Scientist: The residue that stands out at this site is arginine, which recurs along the target's loops beside small hydrophobic side chains. The target is a DUF5666 domain-containing protein from Neoroseomonas, and the binder is a 67-residue helical minibinder.

Target: MRIARRSLAMVGLATLLAGCVPPTPPAPPPSAAEPPPSLPALGSIAAAGTVQLVDTATRQVLVRMTSGGTLHVSPPDDYRGLGSLQPGTRVIVEYDSRGVGHVALAARRGPRDRIRATVREIQRGGQHIDLASSQGTTQIFEVPDRSMMAFVTRLRAGDEVAITVLDQR

Starting binder: GEDDDDEFEDLLYYFGGWGAKNNEETYRELLRQYELMLRDPEYSEEEKESFRKFLEKFRRKVRRAAQ

Co-folded model of the target and the binder:
Amino acid sequence: MRIARRSLAMVGLATLLAGCVPPTPPAPPPSAAEPPPSLPALGSIAAAGTVQLVDTATRQVLVRMTSGGTLHVSPPDDYRGLGSLQPGTRVIVEYDSRGVGHVALAARRGPRDRIRATVREIQRGGQHIDLASSQGTTQIFEVPDRSMMAFVTRLRAGDEVAITVLDQR
Amino acid sequence: GEDDDDEFEDLLYYFGGWGAKNNEETYRELLRQYELMLRDPEYSEEEKESFRKFLEKFRRKVRRAAQ
Repeated sequence: MRIARRSLAMVGLATLLAGCVPPTPPAPPPSAAEPPPSLPALGSIAAAGTVQLVDTATRQVLVRMTSGGTLHVSPPDDYRGLGSLQPGTRVIVEYDSRGVGHVALAARRGPRDRIRATVREIQRGGQHIDLASSQGTTQIFEVPDRSMMAFVTRLRAGDEVAITVLDQR
Repeated sequence: GEDDDDEFEDLLYYFGGWGAKNNEETYRELLRQYELMLRDPEYSEEEKESFRKFLEKFRRKVRRAAQ
């Protein structure tokens, strides 16, 4: 009878003590015990492409991206450049602070602090983007705005982009 | 100066990714873009003039490298 009591006590007691009372770690929310990685954040993002089609009736531009994918762009209502875009025109697709993508001629001068990169992966529903430099080094960037995430989620691996990085203040 | 070289590298990046393989091909494409820009109401006269000046600097850089 002692063997049966020991087996019963070991299973019951060990289960309760081992399963119910682990070492008390700090409360997980707000996960302060494990600080999040400090990621640089995008200030802006532009993607290189070539006009495949311009639909003036719907005000849409179909852009062939460097990955081989396509991107539908609906320029803002005040954009007046649709008439200058033709199939074969080299363009950049730019994200503004409202998340609206628009098309500019590739020759339009951008910010001097742009960093060139190739998309490796879109992560966490567009909250993060993994980019490779021209030397092949990689960096994950935070996408700080929901509007910018909407643009980023339309990019694919292999797309050529140019970014600016936010001052961390 | 050094700032001008950064601007050239930006445009070479964009046009190199689209098939321009050398400075002469890049210059020809920049000229096509300028012709489109001249007809485009999205671009101010200041922007057009700024790009024209850039093209002159780029042309001089291309010709100097060819010597």

Colleague: All the structures and binding effects we discuss are computed, not measured.

Scientist: Take Tyr14Trp with Phe15Val, in the binder's first helix. Tyr14 rests on the target's Ala48, Ile92 and Ala162, and Phe15 on its Arg90 and Ala106. Is this variant an improvement?

Colleague: Yes, a predicted improvement, and both mutations carry forward. Trp14 keeps that patch and reaches the target's Arg114, while Val15 meets its Ala106 and Ala107 and forms a backbone hydrogen bond with Arg90. Binder Glu29 loses its salt bridge to that arginine. The larger ring may cover the hydrophobic patch better, though the credit is shared.

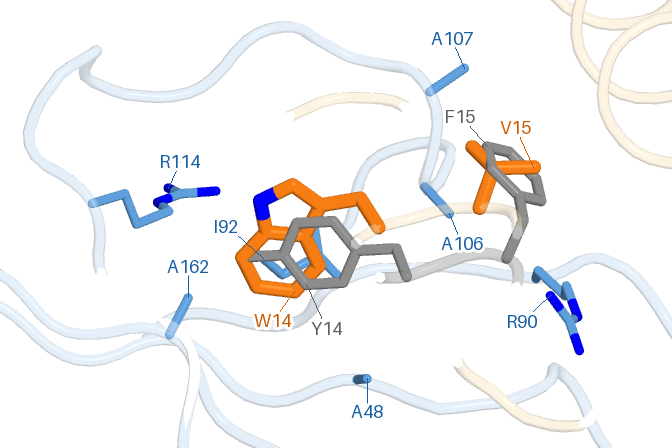
Tyr14Trp and Phe15Val near target Ala48, Arg90, Ile92 and Ala162, with old side chains gray, new ones orange and target residues blue. Throughout, dashed lines are the polar contacts of just the one model drawn; a bond that most other predictions lack is treated as absent in the text.

Scientist: Is Val15Leu with Leu36Ser an upgrade? Val15 has those contacts, and Leu36, in the second helix, lies against the target's Leu105.

Colleague: No, a predicted downgrade, with no reliable placement of the binder. Serine probably cannot replace the greasy contact between the leucines, but Leu15 could also contribute.

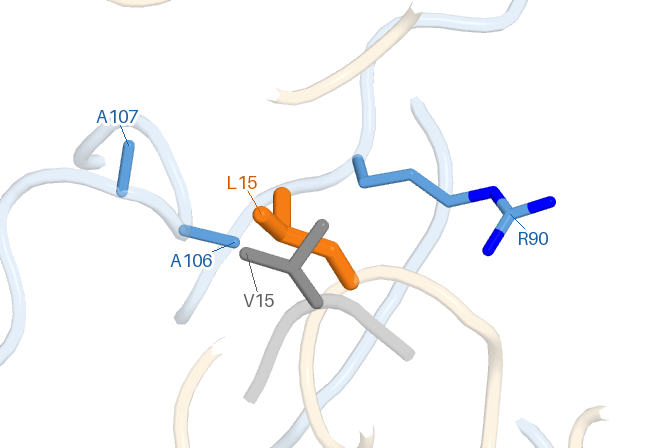
Val15Leu beside target Arg90, Ala106 and Ala107.

Scientist: Now Asp10His, Leu11Val and Glu42Arg. Asp10 grazes the target's Arg114, Leu11 covers its Ala107, and loop residue Glu42 touches its Tyr79 and pairs with its Arg80. Does affinity beat the best design so far?

Colleague: No, predicted affinity is far poorer, and the binding position becomes uncertain. Arg42 would put positive charge by the target's Arg80, a plausible source of repulsion, while the other mutations remove an acid and shorten a hydrophobic side chain.

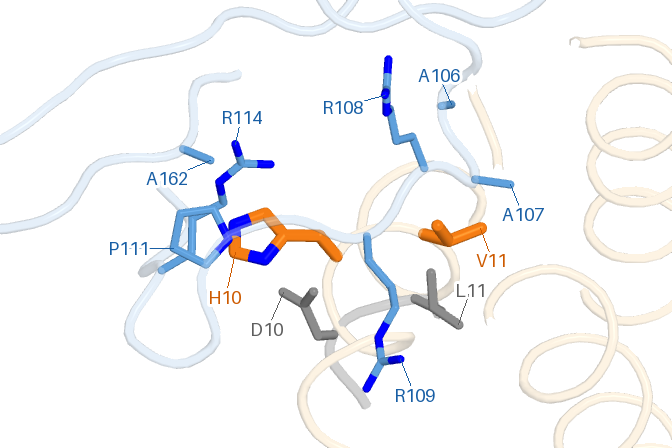
Asp10His and Leu11Val, overlaid on the earlier pose, near target Ala107, Arg109 and Arg114.

Scientist: What about Glu7Asp, Asn22Tyr and Gln33Leu? Glu7 forms a salt bridge with the target's Arg109, and Asn22 has no steady contact. Gln33 hydrogen-bonds to the target backbone at Arg90, Ala106 and Ala107. An improvement?

Colleague: No, a step backward in the predictions. Asp7 touches Arg109 without the salt bridge, and Tyr22 finds no partner. Leu33 sits against the target's Leu105 and Ala107, but its side chain cannot hydrogen-bond. The lost polar contacts probably outweigh that packing.

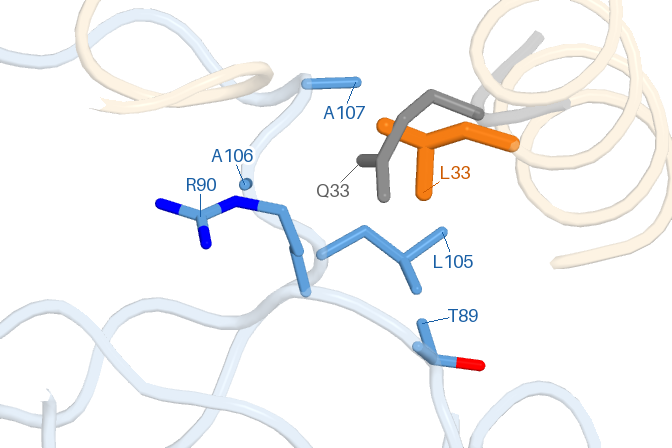
Gln33Leu among target Arg90, Leu105, Ala106 and Ala107.

Scientist: Consider Gly17Gln, Arg39Lys and Ser50Arg. Gly17 makes no lasting contact, Arg39 brushes the target's Ser84, and Ser50, in the third helix, hydrogen-bonds to its Arg109. Is that an upgrade?

Colleague: Yes, a predicted upgrade, and these mutations stay. Gln17 hydrogen-bonds to the target's Glu160, and binder Asp10 gains a salt bridge to Arg114. Lys39 has no steady partner, Val15 leaves the target's alanines, and Arg50 sits near the like-charged Arg109. The new polar contacts may compensate, and glutamine also suits a helix better than glycine.

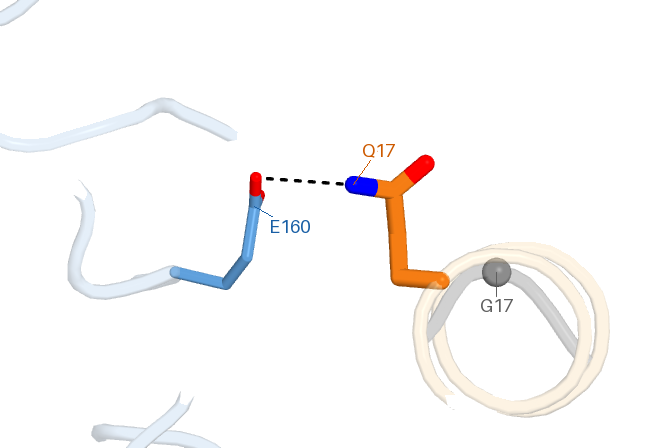
Gly17Gln beside target Glu160.

Scientist: Next are Asn22Ser, in a loop, and Lys53Arg, in the third helix. Neither old residue steadily touches the target. Does this give better affinity?

Colleague: Yes, far better predicted affinity, making this the best design so far. Neither new residue holds a contact either, so the interface doesn't explain the gain. An effect on the binder's own fold is only a guess.

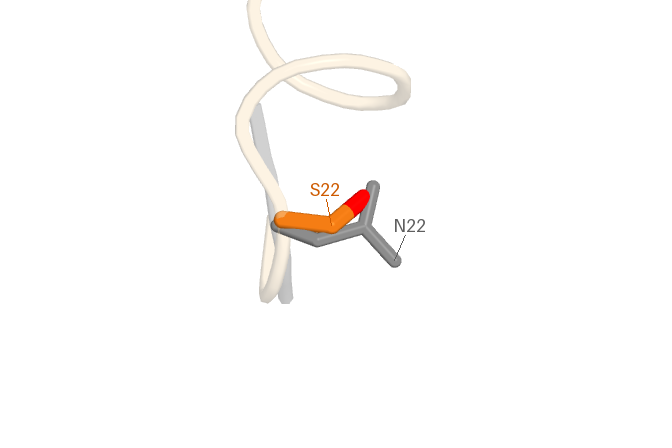
Asn22Ser, with no target residue close enough to draw.

Scientist: Take Gln33Arg with Glu42Asn. Gln33 has its hydrogen bonds to the target backbone, and Glu42 contacts the target's Tyr79 and the backbone of its Arg80. Is this an improvement?

Colleague: No, a large predicted step backward, with no dependable pose. Arginine may be too long for glutamine's niche, and the pair makes the binder more positive against an already positive surface.

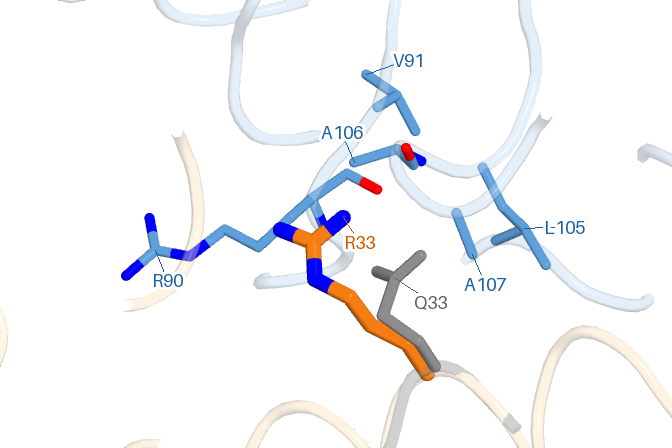
Gln33Arg, overlaid on the earlier pose, near target Arg90, Ala106 and Ala107.

Scientist: Is Asp40Leu with Glu47Ser an upgrade? Asp40, in a loop, touches the target's Ser84, and Glu47 forms a salt bridge with its Arg108.

Colleague: No, a large downgrade as modelled. Leu40 spreads over the target's Gly81, Ser84 and Leu105, but Ser47 loses contact, and binder Glu42 leaves Tyr79. Extra hydrophobic contact apparently doesn't repay the loss of these acids.

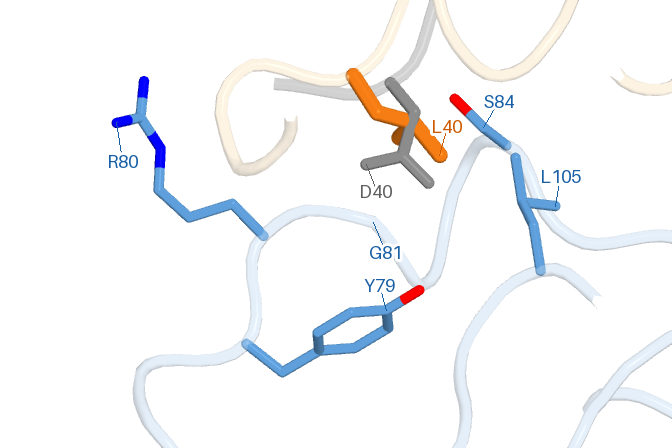
Asp40Leu near target Gly81, Ser84 and Leu105.

Scientist: Now Tyr13Val, Leu36Ala and Phe51Gly. On the target, Tyr13 lies against Arg116 and Ser134, Leu36 against Thr89 and Leu105, and Phe51 against Ala107. Is affinity better?

Colleague: No, it is predicted to be far poorer, and the binder has no convincing placement. Every helix loses a bulky side chain, which probably strips away packing and may loosen the fold.

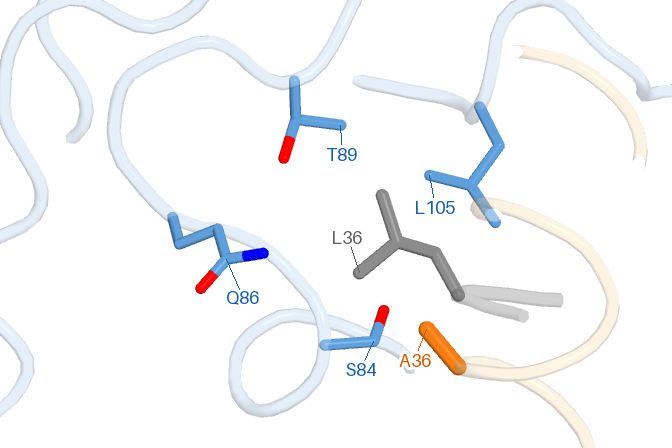
Leu36Ala near target Thr89 and Leu105.

Scientist: What about Phe8Asn with Tyr43Asn? Phe8 leans on the target's Arg109. Tyr43 touches its Leu105 and Arg108 and hydrogen-bonds to the Leu105 backbone. An improvement?

Colleague: No, the predictions show a big step backward and leave the pose unresolved. Aromatic rings offer broad surfaces for arginine and leucine to lie against, which asparagine is probably too small and polar to supply.

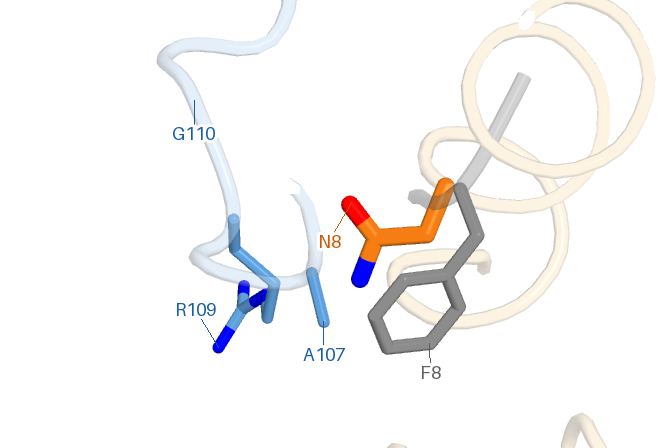
Phe8Asn, overlaid on the earlier pose, near target Ala107, Arg109 and Gly110.

Scientist: Consider Pro41Leu and Glu47Asp. Pro41 rests on the target's Arg80, and Glu47 pairs with its Arg108. Is this an upgrade?

Colleague: No, a predicted downgrade. Leu41 still touches Arg80 and adds a backbone hydrogen bond, while Asp47 switches to the target's Arg109. The shorter acid may not reach Arg108, or the loop may miss proline's rigidity.

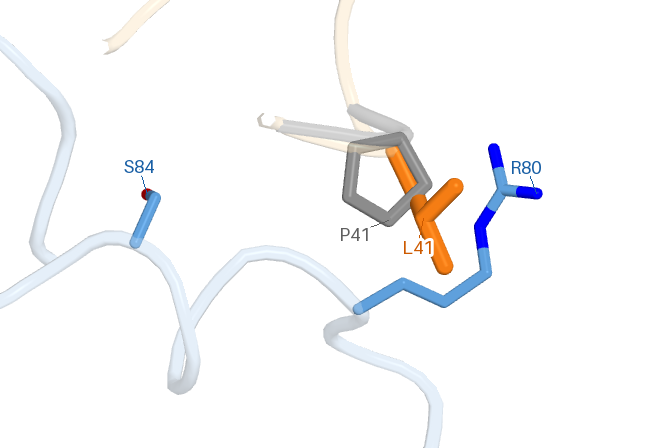
Pro41Leu near target Arg80 and Ser84.

Scientist: Next, Asp3Phe with Glu29Asp. Asp3 forms a salt bridge with the target's Arg112, and Glu29 only skims its Arg90. Does affinity improve?

Colleague: No, computed affinity is far poorer, with no trustworthy pose. Phenylalanine cannot keep that salt bridge, and aspartate is less favorable than glutamate within a helix. Either could matter.

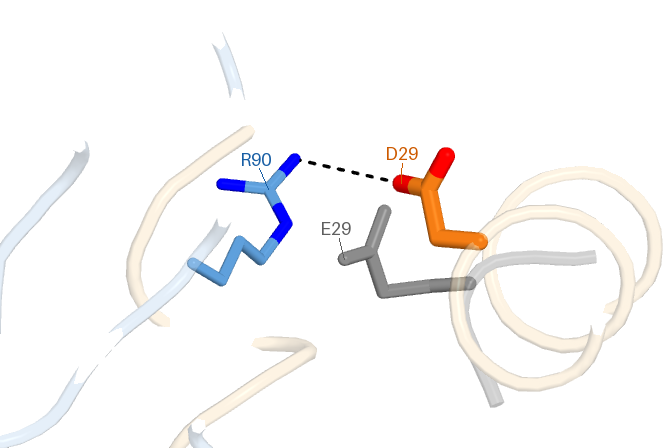
Glu29Asp beside target Arg90.

Scientist: Take Trp14Tyr with Gln33Glu. Trp14 covers the target's Ala48, Ile92 and Ala162, and Gln33 bonds to the target backbone. Is this an improvement?

Colleague: No, a large predicted step backward, and the placement is uncertain. The starting binder does dock with Tyr14, so I suspect Glu33 more. Glutamate lacks the amide's hydrogen-bond donor and would put a charge near backbone carbonyls.

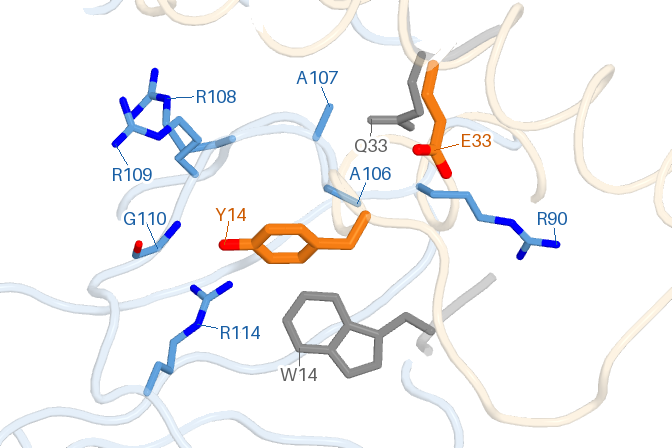
Trp14Tyr and Gln33Glu, overlaid on the earlier pose, near target Arg90, Ala106, Ala107 and Arg114.

Scientist: Is Trp18Glu with Leu36Tyr an upgrade? Trp18 spans the target's Ala48, Gly49, Arg90 and Ala106, and Leu36 meets its Thr89 and Leu105.

Colleague: No, a steep predicted downgrade. Glu18 gains a salt bridge to Arg90 and a hydrogen bond to the target's Thr50, and Tyr36 extends to its Gln86. But binder Gln17 loses its bond to Glu160. The flat patch probably favors a broad ring over an added charge pair.

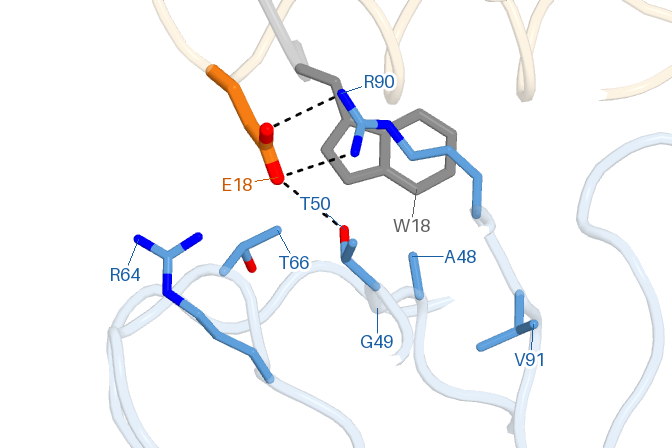
Trp18Glu near target Ala48, Gly49, Thr50 and Arg90.

Scientist: Now Glu7Trp, Glu9Leu and Lys39Ile. The glutamates pair with the target's Arg109 and Arg116 respectively, and Lys39 has a backbone hydrogen bond with its Ser84. Is affinity better?

Colleague: No, far poorer by prediction. Trp7 lies along the target's Ala107, Arg108 and Arg109 and bonds to the Ala107 backbone. Ile39 touches Ser84, and Leu9 has no steady contact. The lost salt bridges likely count for more than the added packing.

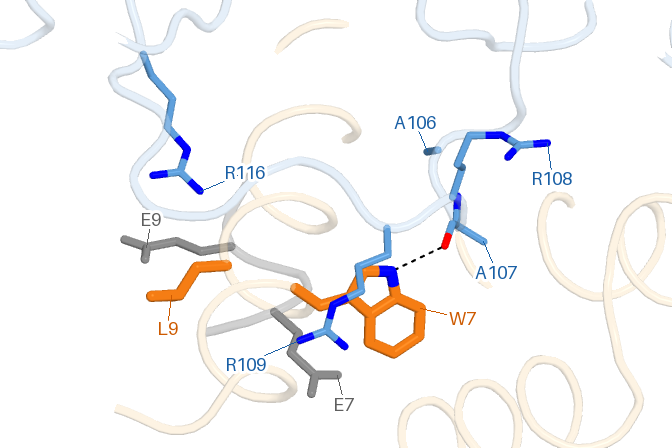
Glu7Trp and Glu9Leu near target Ala107, Arg109 and Arg116.

Scientist: What about Glu29Leu with Glu47Lys? Glu29 is at the fringe of the target's Arg90, and Glu47 pairs with its Arg108. An improvement?

Colleague: No, a large step backward as modelled. Leu29 remains peripheral, and Lys47 hydrogen-bonds to the target backbone at Ala107 and Arg108. The Arg108 salt bridge goes, as does binder Glu7's bridge to Arg109. Reversing charge beside these arginines is a likely cost.

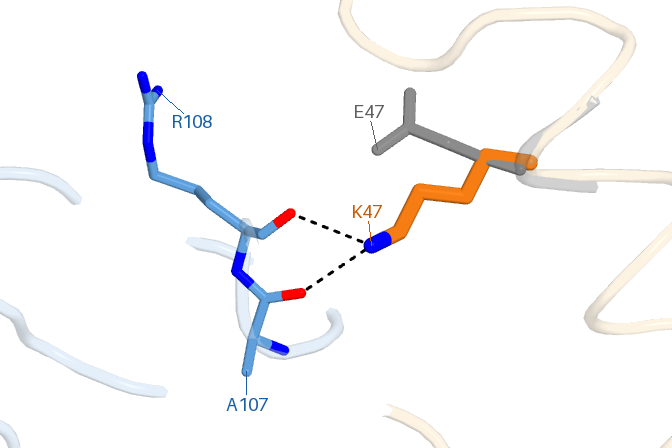
Glu47Lys beside target Ala107 and Arg108.

Scientist: So which design is best overall?

Colleague: The one carrying Tyr14Trp, Phe15Val, Gly17Gln, Asn22Ser, Arg39Lys, Ser50Arg and Lys53Arg. It is predicted to bind far better than the start, with a confidently modelled interface.

Final binder: GEDDDDEFEDLLYWVGQWGAKSNEETYRELLRQYELMLKDPEYSEEEKERFRRFLEKFRRKVRRAAQ

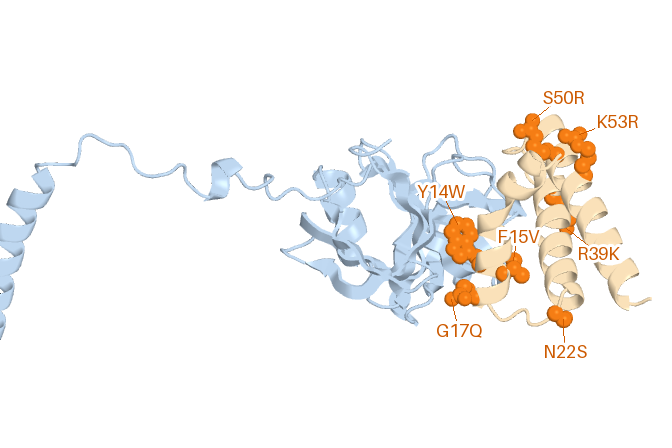
The final complex, with the target pale blue, the binder pale orange and side chains that differ from the start as orange spheres.

Scientist: What does this target want from a binder?

Colleague: The predictions favor acids facing its arginines: binder Asp3 at Arg112, Glu7 at Arg109, Glu9 and Asp10 around Arg116 and Arg114, Glu42 by Arg80, and Glu47 at Arg108. They favor broad rings at binder positions 14 and 18, over the target's small strand residues. The target stretch from Leu105 to Arg109 suits the binder's Phe8, Leu11, Leu36, Tyr43 and Phe51. Neutral amides supply hydrogen bonds, from binder Gln33 to the target backbone and from Gln17 to Glu160.

Since the mutations come in groups, each position's share is an inference. Still, the predictions argue against replacing Gln33, shrinking the hydrophobic side chains that carry the interface, or shortening, removing or reversing the acids that pair with arginines.